The starting design was a 75-residue minibinder that lay with its first and third helices across strands and loops of its target, an aspartyl protease family protein from Prevotellaceae.

Target sequence: MESKALFSITFREPVRQLFSYVNIIHPITGQAKKIIALWDTGCTTSVITAPLAQELQLTQKDLSTFRGLGTVQQRPTYNLLLQFQKNIPAVPLHVVETDFIENEIDMLIGMDLIIQGDFHITGKDGNISFSFDYKGYQYPVLSTT

Starting binder: NEEEELINRFIDLFIAAQRSVEAAEEFLRFAAEVFGDDLDLEGDEGESPEERRRRLARASFRAFDRFQRKYLRAR

The two are predicted to dock like this:
């Protein structure tokens, strides 16, 4: 494997959110859509909107518990392939459905993905940049027996 | 459909492989069965636990990339 292109975004103006285009690919049909995702270290599980899941006809895997504002709801989950750039291999991700995120934002990329690689944010000369190098989740060494 | 179940299982096992070394080994054994190959399940002599994790992670990515090329791009 040739480890090559690093996914990196530089914003030309101050931003309060880290966002990027990504391709979402149906793992069975290969149907793809380029969408805007918000990278959110405060989100433990990545989510997509219900309209996006419906448009791509993603197959529901399970129901996952969603907790918010004193309620507990169960929402569908899906497997999808996520591709940051054309020259970077797509990675699979298990995501939970939500009704709405923000205007024009179809996905939150949370810590479930971010901890699987090297994520860097820099602010230099008033410009915000972030990069992500997917490496796979690496656990601490456990006792071998 | 059998192909769809194969694809779903490959994805489920790969996602699980990101959580533990044991799951990564399970994924690679499954992938080896699917491809009919002897994948990189055994490490070099003297391999540290950290080196083992990285080898299994790289092997898992190679196996999943190979799977995507064979089963997903032809559609």
């Amino acid at each position: 494997m040739e480890s090559k292109a690093l996914f990196s975004i530089t914003f030309r103006e101050p931003v309060r959110q880290l966002f990027s285009y990504v391709n979402i690919i149906h793992p069975i049909t290969g149907q793809a859509k380029k969408i805007i995702a918000l990278w959110d270290t405060g989100c433990t599980t990545s989510v997509i909107t219900a309209p996006l899941a419906q448009e791509l006809q993603l197959t529901q895997k399970d129901l996952s518990t969603f907790r918010g504002l004193g309620t507990v709801q169960q929402r569908p989950t899906y497997n999808l392939l996520l591709q940051f750039q054309k020259n970077i291999p797509a990675v699979p991700l298990h995501v939970v459905e939500t009704d709405f995120i923000e205007n024009e934002i179809d996905m939150l990329i949370g810590m479930d993905l971010i901890i699987q690689g090297d994520f860097h944010i820099t602010g230099k000369d008033g410009n915000i940049s972030f990069s992500f190098d997917y490496k796979g989740y690496q656990y601490p060494v456990l006792s071998t027996t | 459909n059998e192909e769809e179940e194969l694809i779903n299982r490959f994805i489920d096992l790969f996602i699980a492989a990101q959580r533990s070394v044991e799951a990564a080994e399970e994924f690679l054994r499954f992938a080896a069965e699917v491809f009919g190959d002897d994948l990189d399940l055994e490490g070099d002599e003297g391999e540290s636990p950290e080196e083992r994790r990285r080898r299994l992670a790289r092997a898992s990515f190679r196996a999943f990339d190979r799977f995507q090329r064979k089963y997903l791009r032809a559609r």

Helix 1 ran from the target's I28 past P92 to Q116, while helix 3 met the target around L81, A90 and Y134. All structures and outcomes here were computed, not measured. Each round edited the reference, meaning the best design up to then.

## Round 1: E4L, R75W

The binder's E4, in helix 1, rested on target I28, while loop residue R75 had no steady partner. Together, E4L and R75W disfavored predicted binding and were dropped. No reliable bound arrangement emerged, so the contacts offered no explanation.

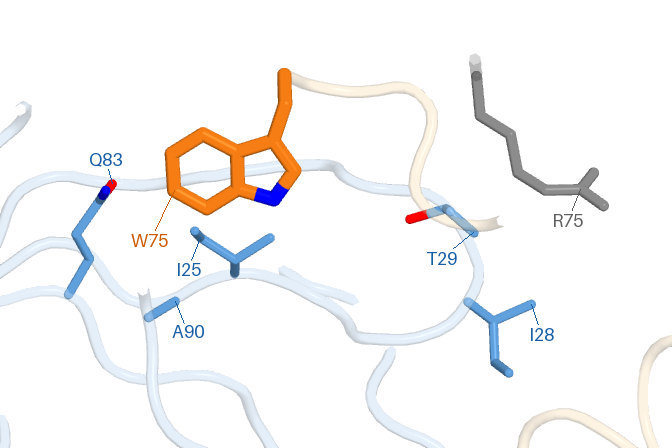
R75W overlaid on the earlier pose near target I28, T29 and Q83, with the old side chain gray, the new one orange and target residues blue. Throughout, dashed lines are the polar contacts of just the one model drawn; the text follows the consensus of the predictions, so the two can differ.

## Round 2: R54Y, Q68L

In helix 3, R54 made no lasting contact and Q68 hydrogen-bonded to the backbone of target A90. With R54Y and Q68L introduced, predicted affinity held steady, and the reference stayed. L68 leaned on target L81, Y54 remained free, and the binder's F61 lost target K135 and G136. Gains and losses may have cancelled.

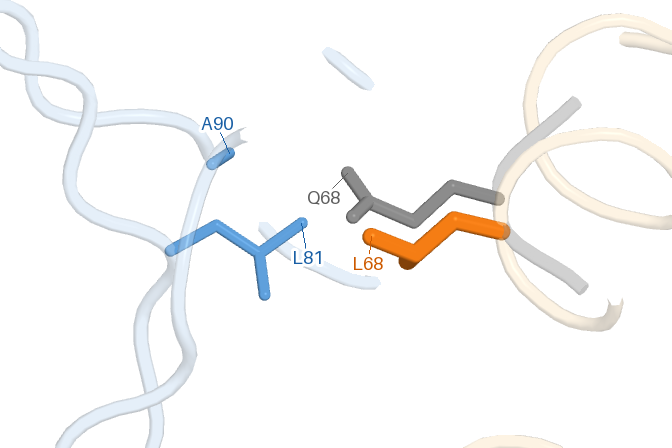
Q68L beside target L81 and A90.

## Round 3: I11S, F64E

I11 in helix 1 touched target P27 and N79, and F64 in helix 3 covered target P92. In the I11S and F64E variant, modelled recognition was poorer, and neither edit was kept. The binder found no dependable placement, plausibly because polar side chains suited these nonpolar proline rings badly.

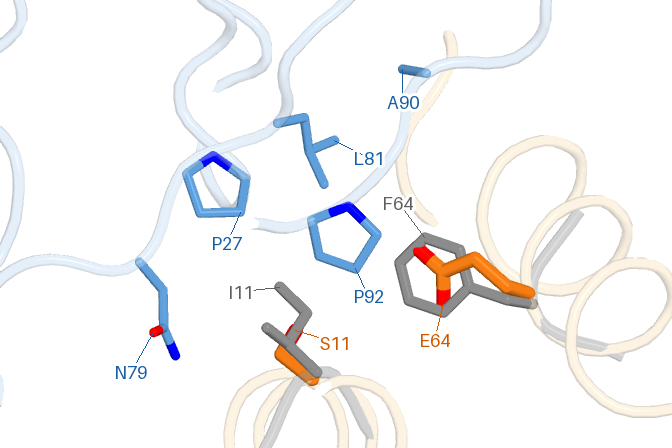
I11S and F64E overlaid on the earlier pose, near target P27, N79 and P92.

## Round 4: I7L, S20W

I7 in helix 1 sat against target I28, and loop residue S20 had no regular contact. I7L and S20W loosened predicted binding and were discarded. The complex became too uncertain to show whether the altered branching or the added bulk was responsible.

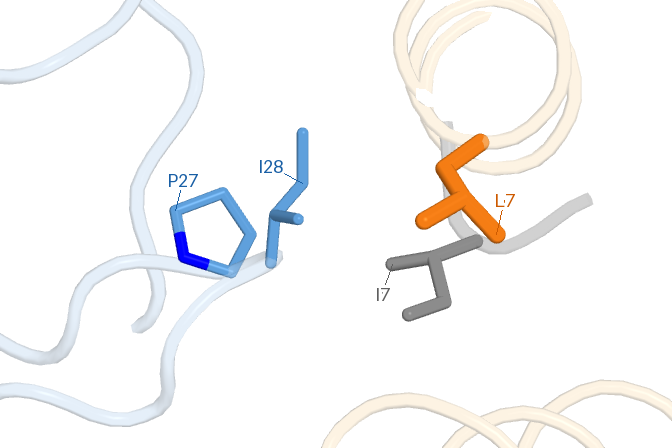
I7L next to target P27 and I28.

## Round 5: D12E

D12 in helix 1 formed a salt bridge with target K61 and a hydrogen bond to target N79. D12E alone disfavored computed binding, so aspartate stayed. The variant had no convincing pose. Glutamate keeps the charge but adds a methylene, which suggested that reach mattered here.

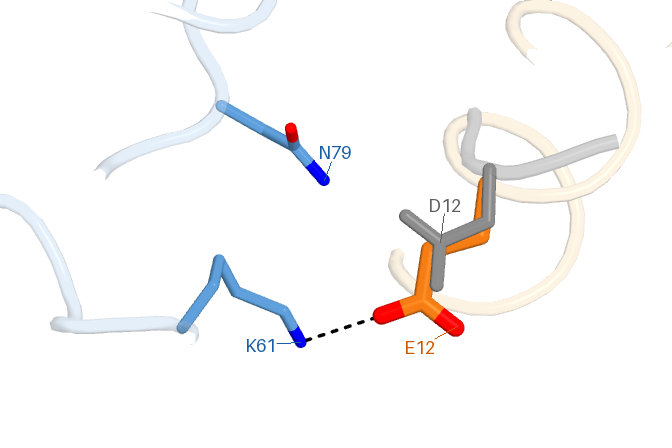
D12E with target K61 and N79.

## Round 6: I11K, Q18Y

In helix 1, I11 lay on target P27 and N79, while Q18 touched target Q116 and bonded to the backbone of target Y137. With I11K and Q18Y, expected affinity fell, and both were dropped. No trustworthy pose remained. Burying a charge or crowding in a ring could each have been costly.

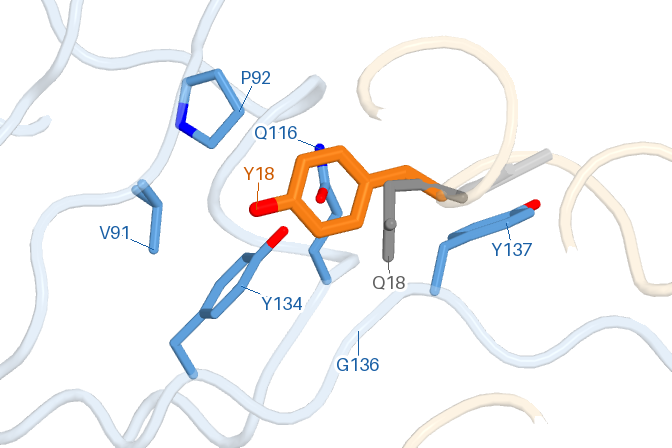
Q18Y overlaid on the earlier pose, near target Q116, Y134 and Y137.

## Round 7: N1S, F64W

The binder's terminal N1 had no stable contact, and F64 rested on target P92. With N1S and F64W, predicted recognition improved, and this variant became the reference. W64 kept P92, reached target L81 and hydrogen-bonded to the target's A90 backbone, while Q68 picked up target P89. S1 stayed free, so the indole, with its larger face and NH donor, was the likelier cause, though it was not tested alone.

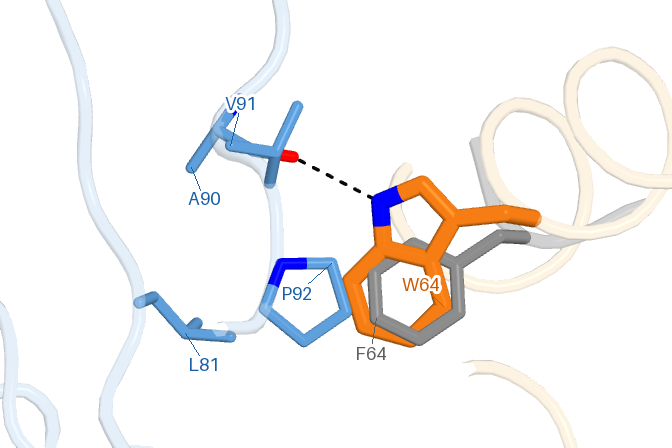
F64W among target L81, A90, V91 and P92.

## Round 8: Q18R, W64F

Q18 now touched target Q116 and paired backbones with target Y139, while W64 engaged target L81, A90 and P92. Q18R and W64F weakened modelled binding and were rejected. The binder shifted, with R18 bonding to Q116 and the target's L142 backbone. F64 retained only P92, and Q68 lost its packing on target P89 and its bond to A90. The losses may have outweighed the gains.

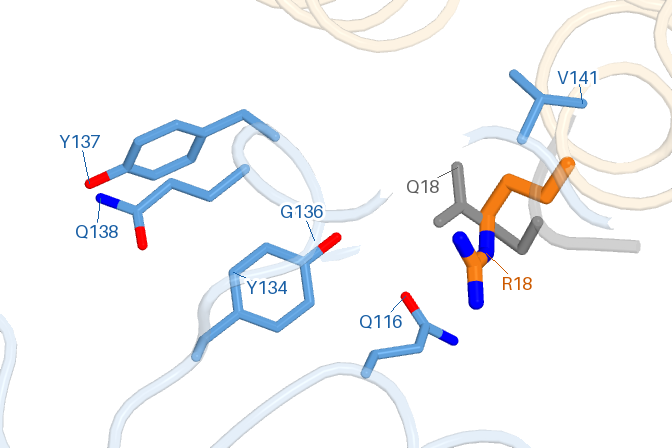
Q18R near target Q116, Y134 and V141.

## Round 9: Q68Y

Q68 lay against target P89 and A90 and bonded to the latter's backbone. Q68Y strongly favored predicted binding and was carried forward. Y68 gave up the hydrogen bond but kept the packing, and the binder's R75 now reached target I28 and the backbone of target P27. A broad ring probably covered this nonpolar loop better than a flexible amide.

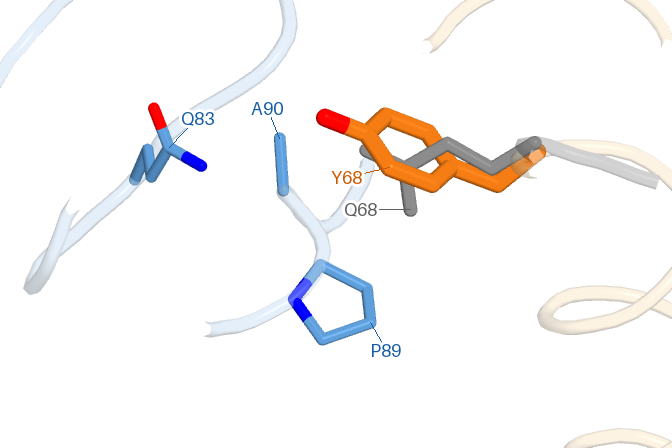
Q68Y with target Q83, P89 and A90.

## Round 10: D65E

D65 in helix 3 only grazed target P89. With D65E, computed affinity was about level, and the edit was not adopted. E65 was just as marginal, as might be expected at the rim of an interface.

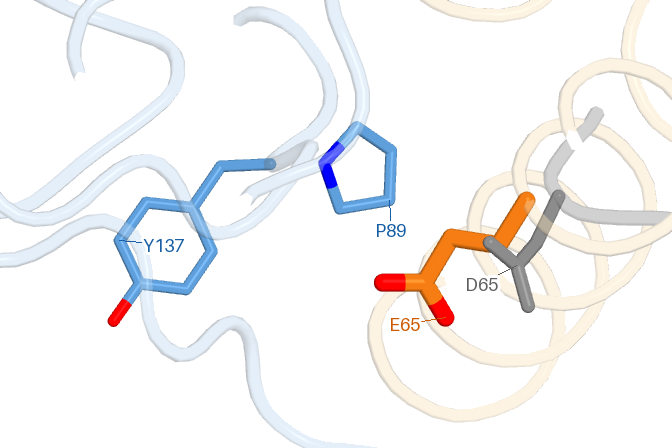
D65E near target P89 and Y137.

## Round 11: F14Y, W64F

F14 in helix 1 shared target P92 with the binder's W64, which also held target L81 and A90. In the F14Y and W64F variant, predicted recognition was poorer, so the reference stood. Y14 gained a hydrogen bond to target Y134, but F64 lost L81 and A90, and R75 lost its bond to target P27. As in round 8, removing the indole was the likely cost.

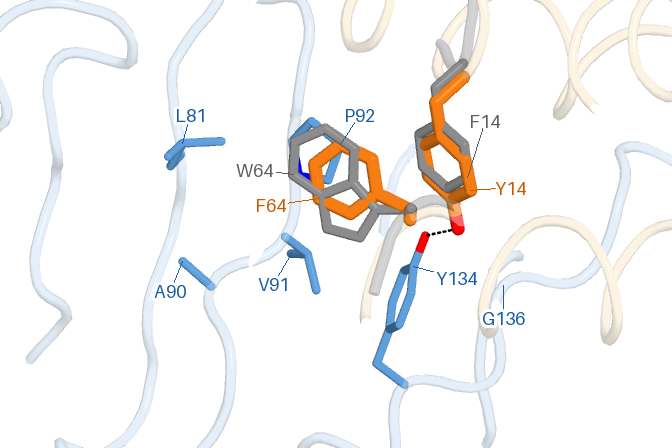
W64F and F14Y around target L81, A90, P92 and Y134.

## Round 12: I15Y, Q18N

In helix 1, I15 nestled against target P92, L93 and H94, and Q18 against target Q116. I15Y and Q18N greatly loosened predicted binding and were dropped. Y15 lost P92, whereas N18 added hydrogen bonds to target Q116, Y134 and the Y139 backbone. Those bonds perhaps could not replace the compact fit of isoleucine, though the edits were not separated.

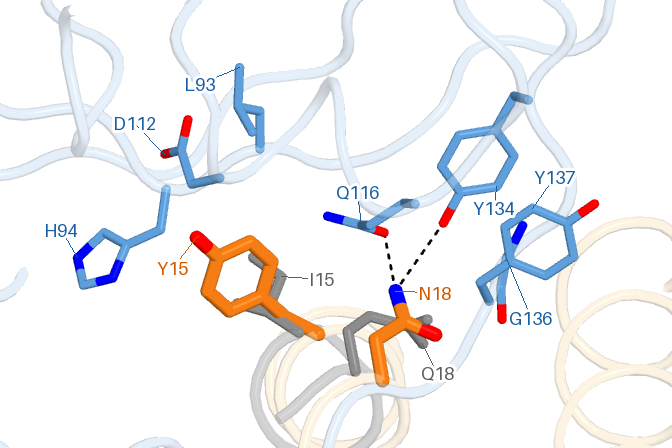
Q18N and I15Y near target L93, H94, Q116 and Y134.

## Round 13: I11Q, A57I

I11 contacted target P27, N79 and P92, while A57 in helix 3 had no consistent partner. I11Q and A57I strongly disfavored modelled binding and were discarded. Q11 lost N79, and I57 gained nothing. A polar amide between prolines seemed a poor match, consistent with the serine and lysine results, although each came with another edit.

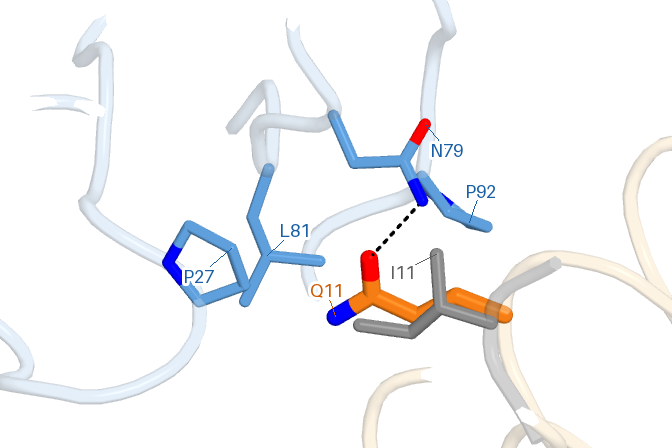
I11Q among target P27, N79, L81 and P92.

## Round 14: F14Y, D65R

F14 sat on target P92, and D65 brushed target P89. With F14Y and D65R introduced, predicted affinity rose, giving a new reference. Y14 kept P92 and bonded to target Y134, while R65 had no steady contact. Q18 regained its backbone bond with target Y139, and Y68 bonded to target Q83. The added hydroxyl plausibly helped with W64 in place, but the charge reversal could also have contributed.

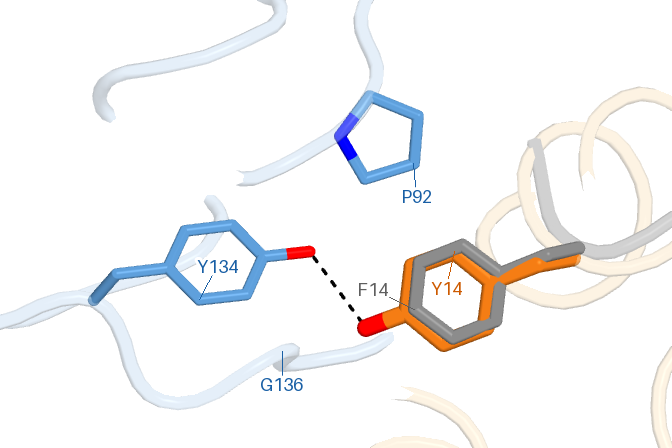
F14Y with target P92, Y134 and G136.

## Round 15: Q18E, F61D

Q18 engaged target Q116 and Y139, and F61 in helix 3 covered target Y134, K135 and G136. Computed recognition was poorer with Q18E and F61D, and neither was retained. The binder moved, E18 lost the Y139 bond, and D61 only skimmed Y134 and K135. A short carboxylate was probably a poor substitute for the ring.

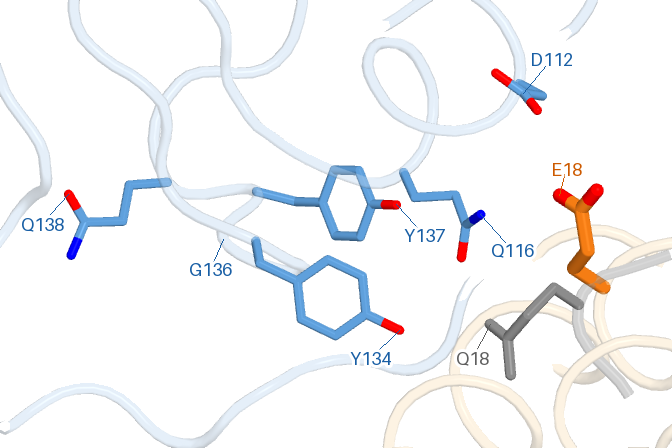
Q18E near target D112, Q116 and Y134.

## Round 16: N8H, D12I

In helix 1, N8 lightly touched target I28, and D12 held target K61 and N79. N8H and D12I weakened expected binding and were dropped. H8 settled on I28 and bonded to K61, but I12 hardly reached N79. Histidine apparently could not make up for the aspartate's salt bridge and hydrogen bond.

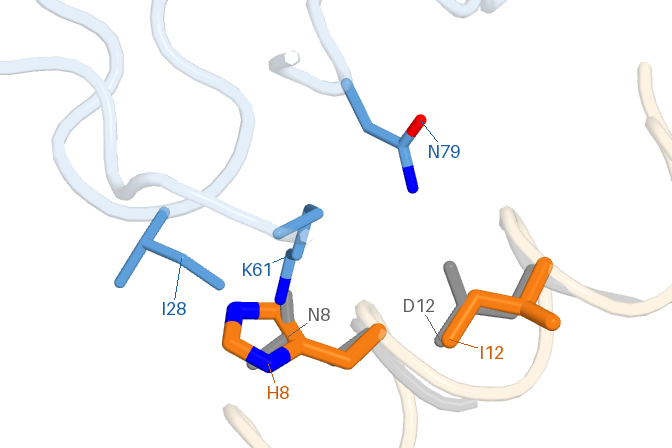
D12I and N8H with target I28, K61 and N79.

## Round 17: R19W

R19, at the end of helix 1, paired its backbone with that of target V141. R19W had a neutral influence on predicted binding and was not kept. W19 exchanged that bond for packing against target D112 and I115, seemingly an even trade.

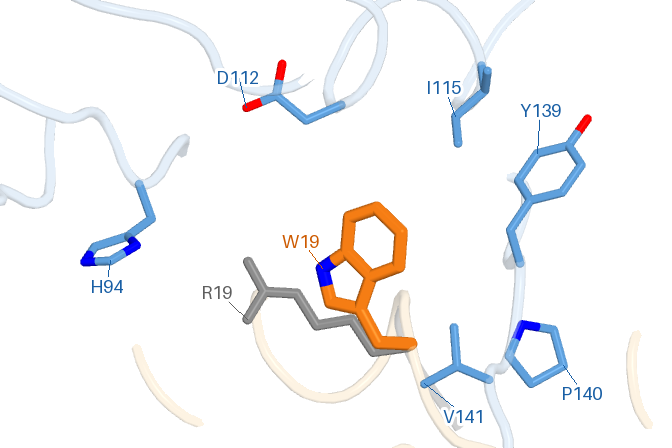
R19W near target D112, I115 and V141.

## Round 18: A57Y, Y68W

A57 now touched target Y137, while Y68 covered target P89 and A90 and bonded to target Q83. With A57Y and Y68W, modelled affinity held steady, leaving the reference unchanged. Y57 added target Q138, and W68 kept the packing without the Q83 bond. Aromatic surface may have mattered more than the hydroxyl, unless Y57 masked a loss.

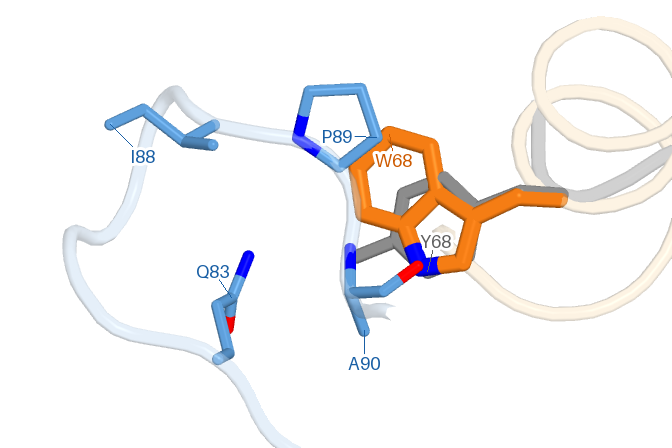
Y68W beside target Q83, I88, P89 and A90.

## The final design

The best design came from round 14. It carried N1S, F14Y, F64W, D65R and Q68Y, and was predicted to bind far better than the start.

Final binder: SEEEELINRFIDLYIAAQRSVEAAEEFLRFAAEVFGDDLDLEGDEGESPEERRRRLARASFRAWRRFYRKYLRAR

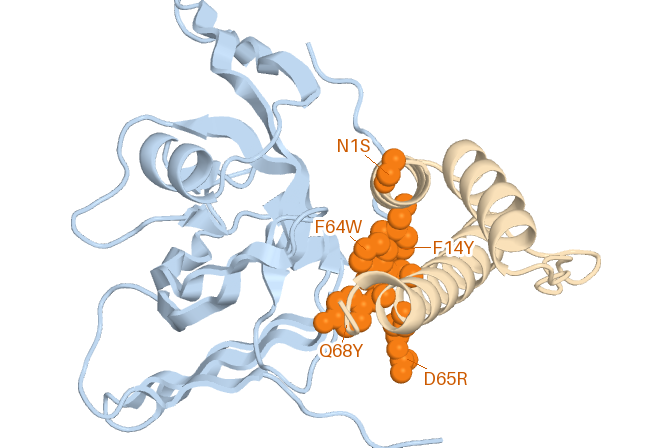
The final complex, with the target pale blue, the binder pale orange and side chains that differ from the start as orange spheres.

On helix 3, the predictions favored aromatic side chains: F61 over the target's Y134 to G136, tryptophan at 64 against target L81, P92 and the A90 backbone, and a large ring at 68 over target P89 and A90. Tyrosine at 68 was the clearest single gain. On helix 1, they favored isoleucine at 11 and 15, a short aspartate at 12 for target K61 and N79, and probably tyrosine at 14 and glutamine at 18.

The substitutions to avoid, according to the predictions, were a longer or nonpolar side chain at 12 and, on the evidence of paired edits, polar residues at 11, tyrosine at 15, acids at 61 or 64, and a return to phenylalanine at 64.